The binder covers a surface made of a helix, the loop that follows it and a few residues from elsewhere in the chain, with hydrophobic side chains and exposed backbone bordered by arginines. This surface belongs to S-adenosylmethionine:tRNA-ribosyltransferase-isomerase from Rhodanobacteraceae, and the sequence shown may be just one domain of the enzyme.

Target: MIRRADPPRQIPVFMVQLPDDELSDTIRACVLQMLGARGTGTTIDIHDAARSVALRIGCDWRDLMRPLRTVATTMIEAGILDATQGEAAVDIRHARGPVRLRLREAAPAWPD

Starting binder, a 119-residue nanobody: QVQLVESGGGLVQAGGSLRLSCAASGSILNILVMGWYRQAPGKQRELVATITSEGDTFYADSVKGRFTISRDNAKNTVYLQMNSLKPEDTAVYYCRHLLERRGGVFYYWGQGTQVTVSS

Folding the sequences together gives this model.
Amino acid sequence: MIRRADPPRQIPVFMVQLPDDELSDTIRACVLQMLGARGTGTTIDIHDAARSVALRIGCDWRDLMRPLRTVATTMIEAGILDATQGEAAVDIRHARGPVRLRLREAAPAWPD
Amino acid sequence: QVQLVESGGGLVQAGGSLRLSCAASGSILNILVMGWYRQAPGKQRELVATITSEGDTFYADSVKGRFTISRDNAKNTVYLQMNSLKPEDTAVYYCRHLLERRGGVFYYWGQGTQVTVSS
Repeated sequence: MIRRADPPRQIPVFMVQLPDDELSDTIRACVLQMLGARGTGTTIDIHDAARSVALRIGCDWRDLMRPLRTVATTMIEAGILDATQGEAAVDIRHARGPVRLRLREAAPAWPD
Repeated sequence: QVQLVESGGGLVQAGGSLRLSCAASGSILNILVMGWYRQAPGKQRELVATITSEGDTFYADSVKGRFTISRDNAKNTVYLQMNSLKPEDTAVYYCRHLLERRGGVFYYWGQGTQVTVSS
């Protein structure tokens, strides 16, 4: 967003004004779309994820780093994502240096 | 249950065109990414094109300028318009969607449709 504007019809460039649940949902959707659009095994840099979300909602990507790390951690704990540095999986809470995200390949396809 | 059903494959001469369709049905909360993959004999399955729910598209270099992905949200259907077809486009084409349903986020695959391009 486009932060909800005080005057209607304008799209102000402001700090993030979304409720925490809505911001988390937006981050989650954006990350999943970035990873899913490029094929199996794709990784994305966590800063590029923040920039993509920031573009969608109309804010400074630096303000999204904390919420993004929180949402990514939740997704990793739920078995949806992995965090990596180089080829190695890492704990995003303790990793130093550049971190990439990827979809965990074990997520089941719908079969039955 | 979620099902993806492809259609529109067939035999066509080089230089020709085909339009593939993939209809999604079932208990779907949100479709995040829709896409097409293909697998030629003796090769690994490769991404052809994707489109997000926001309308952003991505194409493999080998099909850029010749193939166009599009969607009809009212019908939960994705299309692949394939123009200027070449024999190397011969493959089984699969739709694959990343979608959210109760229980999480999942990839779903269609059963595939054969495209054969004769010289």

Numbering runs sequentially along each chain and follows no antibody scheme. All structures and effects on binding here are computed, and none is measured. Each candidate is built on and compared with the template, meaning the best design so far. Mutations are always in the binder.

## Candidate 1: position 33

In terms of binding the target, Val33Ile is predicted to make the binder far inferior to the template. This CDR1 valine rests against the target's Gln33, Gly36 and Ala37, whereas the isoleucine variant has no reliable placement. Glycine and alanine let a partner come very close to the helix, so even one extra carbon may be too much.

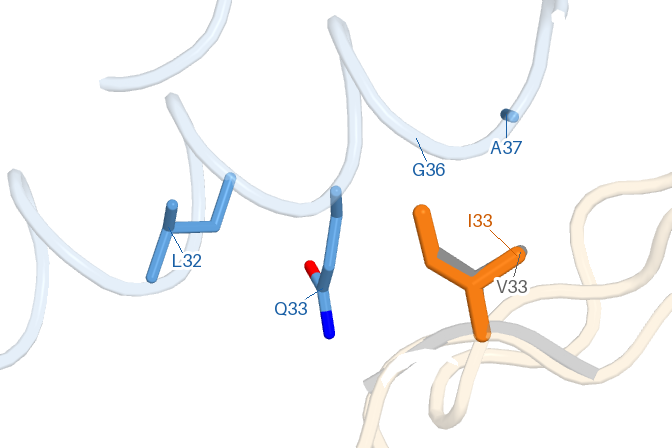
Val33Ile laid onto the earlier pose by target Gln33, Gly36 and Ala37, with the old side chain gray, the new one orange and target residues blue. The close-ups each come from a single predicted structure, whose polar contacts are dashed; only those that persist from model to model count as bonds in the text.

## Candidate 2: position 100

With Glu100Asp, the binder is expected to grip the target much better. The CDR3 glutamate only grazes target Arg28, while aspartate forms a salt bridge with it and packs against both Arg28 and target Leu32. The shorter side chain probably holds its charge in a better spot. Binder Glu54 also gains a salt bridge to target Arg56. This becomes the template.

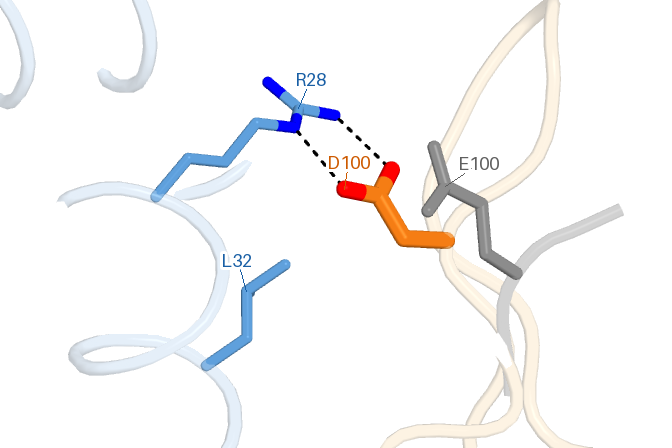
Glu100Asp with target Arg28 and Leu32.

## Candidate 3: positions 54 and 58

According to the prediction, the Glu54Asp/Phe58Ile variant binds far worse than the template. In CDR2, Asp54 keeps the salt bridge to target Arg56 but loses the packing, and residue 58 trades target Arg38 for Ala37. A backbone hydrogen bond from binder Leu32 to target Gln33 also disappears. This candidate alone cannot apportion the loss.

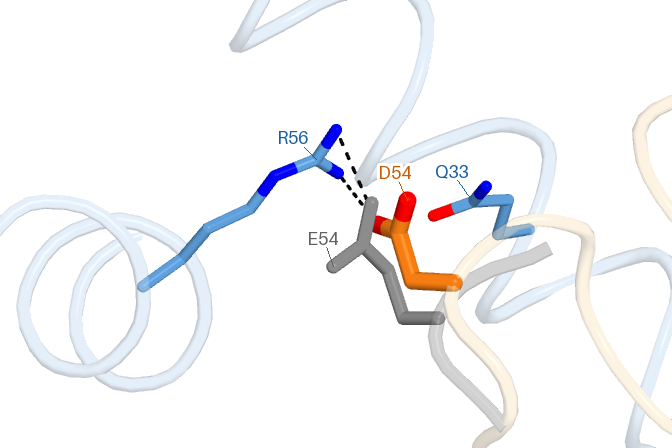
Glu54Asp with target Gln33 and Arg56.

## Candidate 4: position 54

The Glu54Asp variant's modelled grip is looser than the template's. Again the salt bridge to target Arg56 survives, while the packing against it and the backbone bond from binder Leu32 are lost. Glutamate's extra length seems useful here. The drop is smaller than in candidate 3, suggesting that Phe58Ile adds to the cost in that pairing.

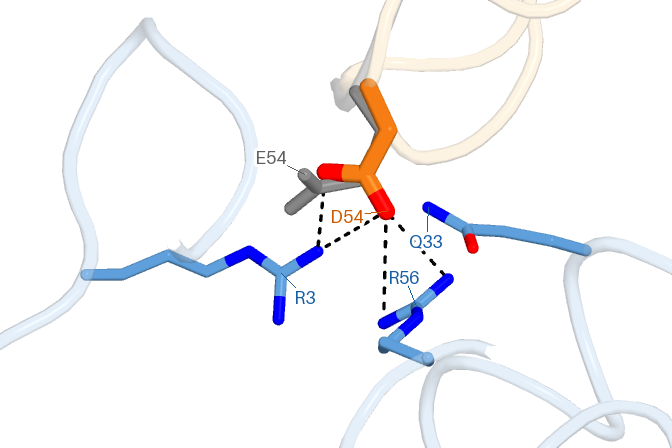
Glu54Asp with target Arg3, Gln33 and Arg56.

## Candidate 5: position 106

Incorporating Phe106Tyr is predicted to leave affinity about the same. Neither ring makes lasting contact with the target from this CDR3 position, so the added hydroxyl presumably has little to gain or disturb. The template stays.

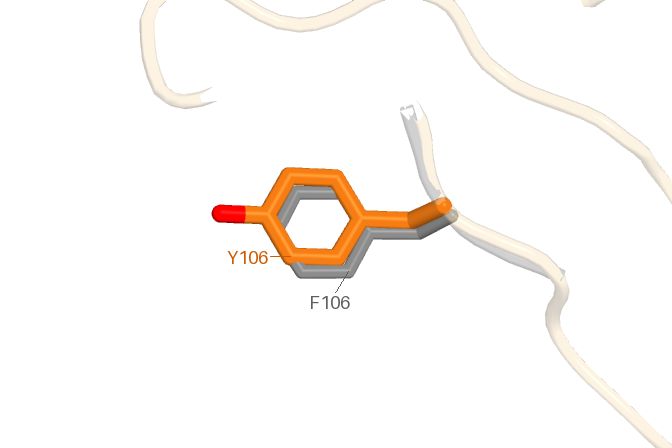
Phe106Tyr, with no target residue close enough to draw.

## Candidate 6: position 50

For predicted binding, Thr50Lys makes the binder far inferior to the template. This CDR2 threonine touches target Ala37 and hydrogen-bonds to its backbone. With lysine, no convincing complex emerges. A long, charged side chain probably cannot fit where a short hydroxyl-bearing one does, and nearby target Arg38 may repel it.

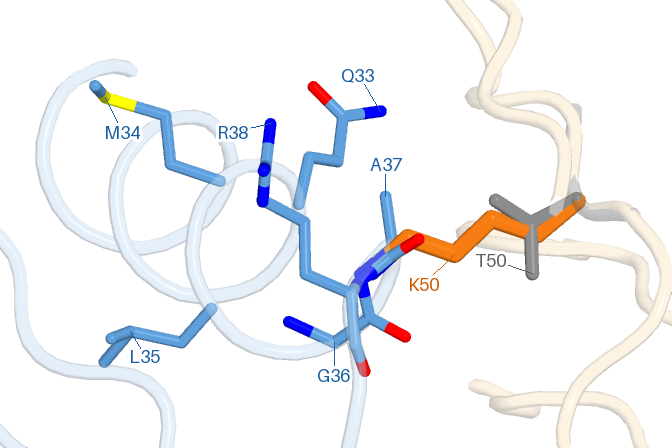
Thr50Lys laid onto the earlier pose by target Gly36, Ala37 and Arg38.

## Candidate 7: position 58

With Phe58Gly, the binder is expected to grip the target worse. Phenylalanine lies against target Arg38, and glycine has no side chain to take its place. Binder Leu32 also loses its contacts with target Ala29 and Gln33, and binder Thr50 its hydrogen bond to target Ala37. Bulk at 58 apparently helps seat the surrounding interface.

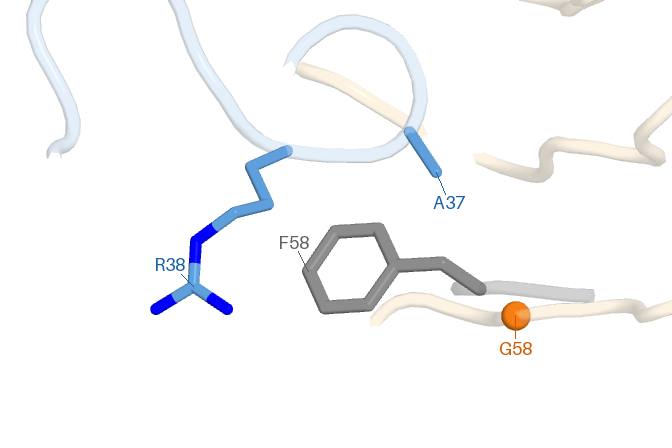
Phe58Gly with target Ala37 and Arg38.

## Candidate 8: positions 104 and 107

According to the prediction, Gly104Lys/Tyr107Trp binds about as well as the template. In CDR3, Lys104 just brushes target Arg28, and Trp107 adds target Gly36 to the tyrosine's contact with Leu103. Binder Gly103 gains a backbone hydrogen bond to target Arg28, while binder Arg96 loses its bond to the Gly36 backbone. Gains and losses may cancel, and the template is kept.

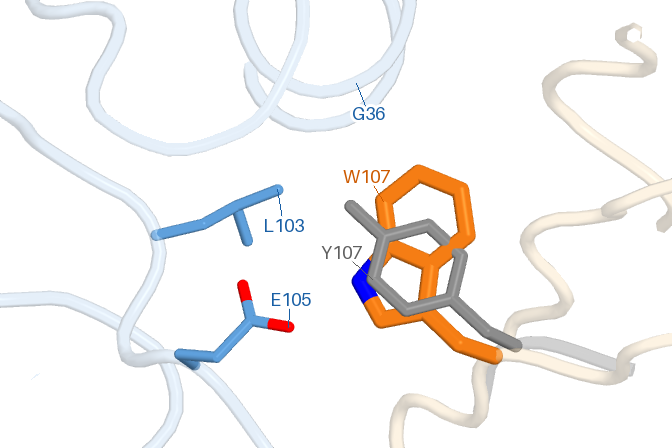
Tyr107Trp with target Gly36, Leu103 and Glu105.

## Candidate 9: positions 33, 50 and 105

The Val33Leu/Thr50Trp/Val105Asp variant's computed grip is much looser than the template's, and its position on the target is uncertain. Two small residues close to the target helix grow, and CDR3 Val105, which touches target Leu32 and Ile80, becomes charged. Crowding or a carboxylate against hydrophobic surface could each be responsible.

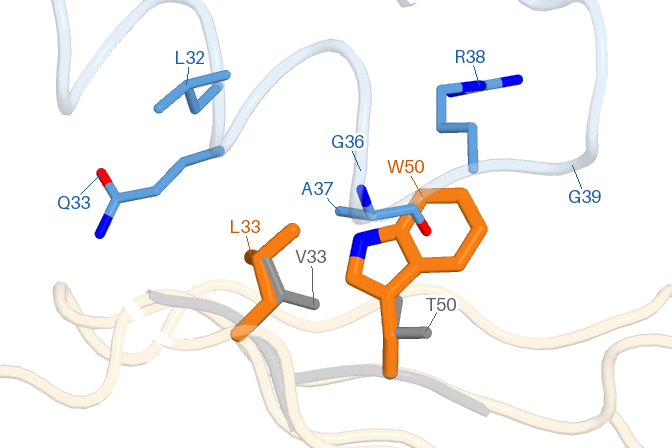
Val33Leu/Thr50Trp laid onto the earlier pose by target Gln33, Gly36, Ala37 and Arg38.

## Candidate 10: positions 58, 96 and 106

Incorporating Phe58Ile/Arg96Ser/Phe106Tyr is predicted to boost affinity. Ile58 touches target Ala37 as well as Arg38. Ser96 in CDR3 gives up arginine's hydrogen bond to the target's Gly36 backbone, and Tyr106 stays clear of the interface. Binder Tyr37, in the framework, now packs against target Thr40 and hydrogen-bonds to its backbone. Binder Leu32 exchanges its Ala29 contact and Gln33 hydrogen bond for packing against target Gln33, and binder Val33 leaves target Ala37.

Removing the long arginine may let the framework settle closer, but no variant tests Arg96Ser alone. All three mutations enter the template.

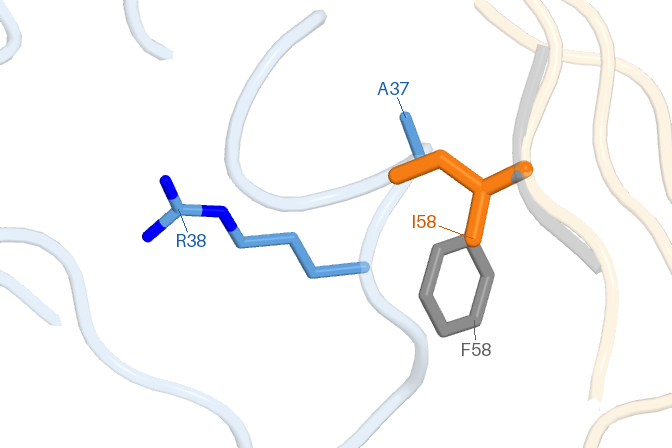
Phe58Ile with target Ala37 and Arg38.

## Candidate 11: positions 29 and 108

In terms of modelled binding, Leu29Ser/Tyr108Leu makes the binder superior to the template. Neither CDR1 position 29 nor CDR3 position 108 holds a contact with the target, before or after. Binder Leu47 picks up target Gly39, and binder Asp100 stops packing against target Arg28 but keeps the salt bridge. These shifts do not clearly explain the gain. Both mutations are carried forward.

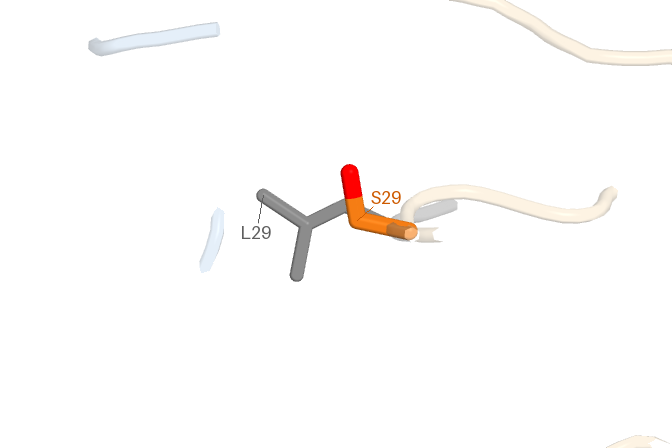
Leu29Ser, with the old binder laid onto the new pose and no target residue near enough to draw.

## Candidate 12: positions 98, 100 and 107

With Leu98Phe/Asp100Glu/Tyr107Trp, the binder is expected to grip the target far worse. It adopts a different pose, in which CDR3 Phe98 reaches target Leu32 and Gly36 besides Leu103, and Trp107 swaps target Thr40 for Gly36. Glu100 still pairs with target Arg28 but leaves Leu32 and approaches the like-charged Asp25. That repulsion, or crowding by the larger rings, may outweigh the new contacts.

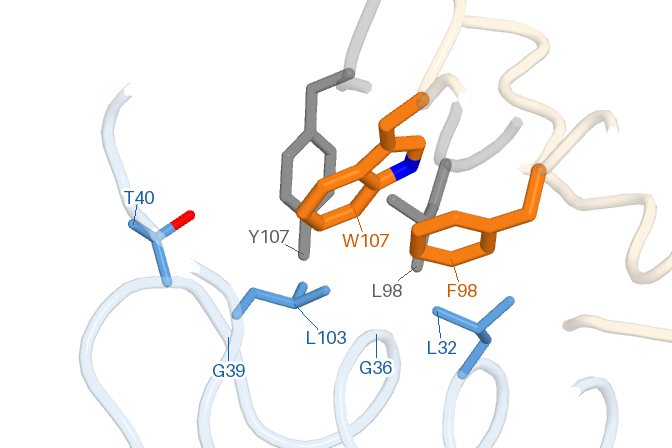
Leu98Phe and Tyr107Trp with target Leu32, Gly36, Thr40 and Leu103.

## Candidate 13: positions 32, 58 and 105

According to the prediction, Leu32His/Ile58Met/Val105Tyr binds far worse than the template. No dependable pose is found. In the template, binder Leu32 in CDR1 and Val105 flank the target's own Leu32, while Ile58 covers target Ala37 and Arg38. Larger, more polar rings may suit the leucine patch poorly, though the three effects cannot be separated.

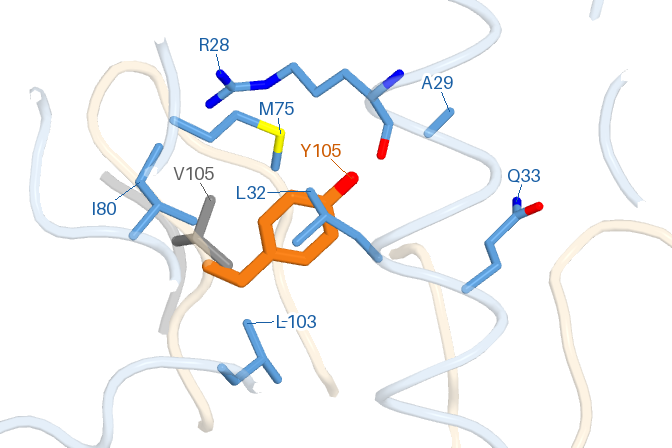
Val105Tyr laid onto the earlier pose by target Arg28, Leu32 and Ile80.

## Candidate 14: positions 33, 50 and 54

The Val33Pro/Thr50Ser/Glu54Ala variant's predicted grip is much looser than the template's. The model cannot place it with confidence. Proline constrains the backbone beside target Gln33 and Gly36, serine lacks threonine's methyl at Ala37, and alanine removes the acid facing Arg56. Any of these might matter, so smaller residues are not automatically safer.

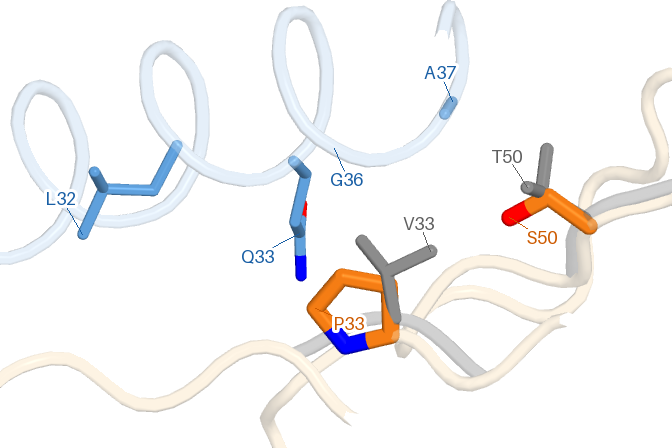
Val33Pro/Thr50Ser laid onto the earlier pose by target Gln33, Gly36 and Ala37.

## Candidate 15: positions 30, 98 and 107

Incorporating Asn30Trp/Leu98Tyr/Tyr107His is expected to reduce affinity sharply. The binder sits differently: Tyr98 meets target Leu32 instead of Leu103, and His107 retains neither of the tyrosine's contacts, with target Thr40 and Leu103. CDR1 position 30 stays out of contact. Uncovering the hydrophobic Leu103 is a plausible cause.

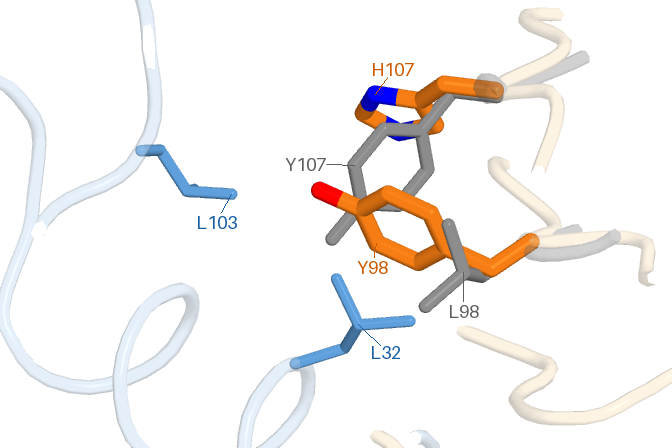
Leu98Tyr and Tyr107His with target Leu32 and Leu103, the old binder laid onto the new pose.

## Candidate 16: positions 98 and 100

For computed binding, Leu98Tyr/Asp100Val makes the binder far inferior to the template. The complex has no well-defined arrangement. Valine cannot form aspartate's salt bridge to target Arg28, and tyrosine puts a bulky ring where leucine meets target Leu103. Either change could unseat CDR3.

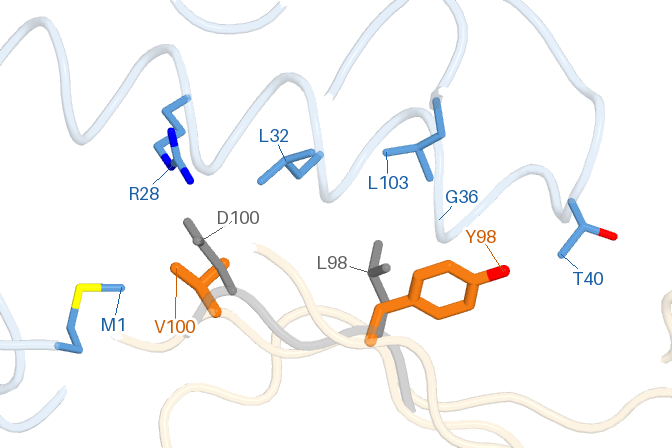
Leu98Tyr/Asp100Val laid onto the earlier pose by target Arg28, Leu32 and Leu103.

## Candidate 17: positions 54, 98 and 107

With Glu54Leu/Leu98Phe/Tyr107Trp, the modelled binder grips the target much worse. The pose changes, and Leu54 touches target Thr26 instead of Arg56. As in candidate 12, both new rings meet target Gly36 and Leu103, with Phe98 also on target Leu32. Since Tyr107Trp is tolerated in candidate 8, on an earlier template, suspicion falls on Phe98 or the two rings together, as well as on the lost acid.

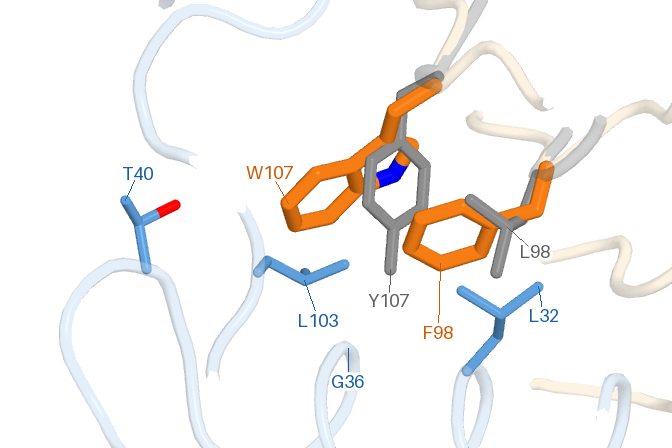
Leu98Phe and Tyr107Trp with target Leu32, Gly36, Thr40 and Leu103, the old binder laid onto the new pose.

## Candidate 18: positions 32 and 100

According to the prediction, Leu32Val/Asp100Pro binds far worse than the template. In an altered pose, Val32 keeps target Leu32 but trades Gln33 for Ala29. Pro100 lies against target Leu32 and Ile80, with no salt bridge to Arg28. The added hydrophobic contact apparently fails to replace the charge pair, although the shorter residue 32 may contribute.

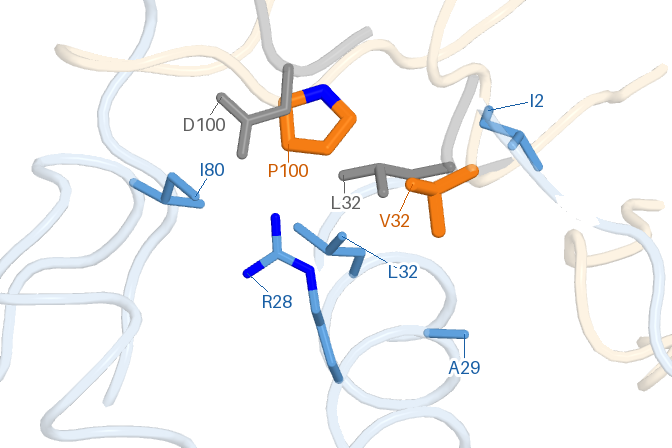
Leu32Val/Asp100Pro with target Arg28, Ala29, Leu32 and Ile80, the old binder laid onto the new pose.

## Candidate 19: position 33

The Val33Gln variant's predicted grip is far looser than the template's. Valine fits against target Gln33 and Gly36, while glutamine leaves the binder without a credible placement. Since nonpolar isoleucine also fares badly here, size and shape probably matter more than polarity.

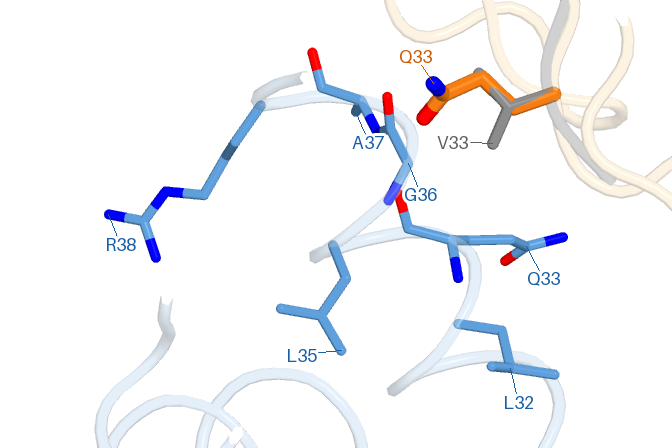
Val33Gln laid onto the earlier pose by target Gln33, Gly36 and Ala37.

## The resulting design

The best design overall is candidate 11, carrying Leu29Ser/Phe58Ile/Arg96Ser/Glu100Asp/Phe106Tyr/Tyr108Leu. It is predicted to bind far better than the starting nanobody, with a confidently modelled interface.

Final binder: QVQLVESGGGLVQAGGSLRLSCAASGSISNILVMGWYRQAPGKQRELVATITSEGDTIYADSVKGRFTISRDNAKNTVYLQMNSLKPEDTAVYYCSHLLDRRGGVYYLWGQGTQVTVSS

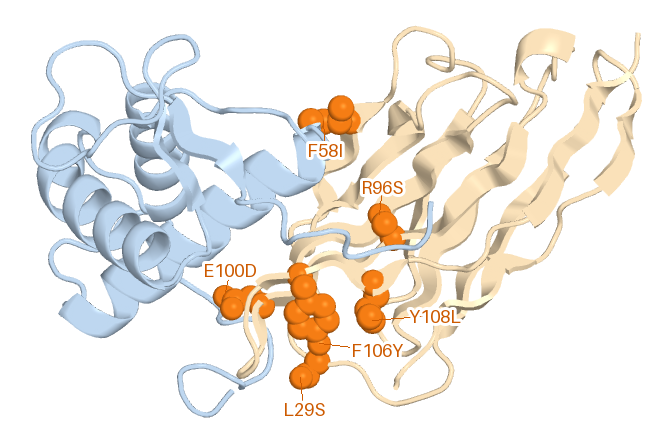
The whole final complex, with the target pale blue, the binder pale orange and side chains that differ from the start as orange spheres.

## What the target wants

The predictions favor compact residues against the target helix: binder Val33 over Gln33 and Gly36, and binder Thr50 bonded to the Ala37 backbone, with Ser53 hydrogen-bonding to target Gln33. They also favor acids of particular lengths beside two arginines, aspartate at binder position 100 for Arg28 and glutamate at 54 for Arg56.

Around this core, the preferred models cover target Leu32, Ile80 and Leu103 with the binder's aliphatic Leu32, Leu98 and Val105 and its aromatic Tyr107, though the evidence here comes from combined mutations. Position 58 wants hydrophobic bulk against target Arg38. Framework residues Tyr37, Arg45, Leu47 and Trp109 extend the interface over target Gly39, Thr40 and Trp110.

The predictions argue most directly against enlarging binder residue 33, placing lysine at 50, shortening Glu54 or stripping the side chain from 58. Rings at 98 and removal of the acid at 100 also look risky, but appear only alongside other mutations.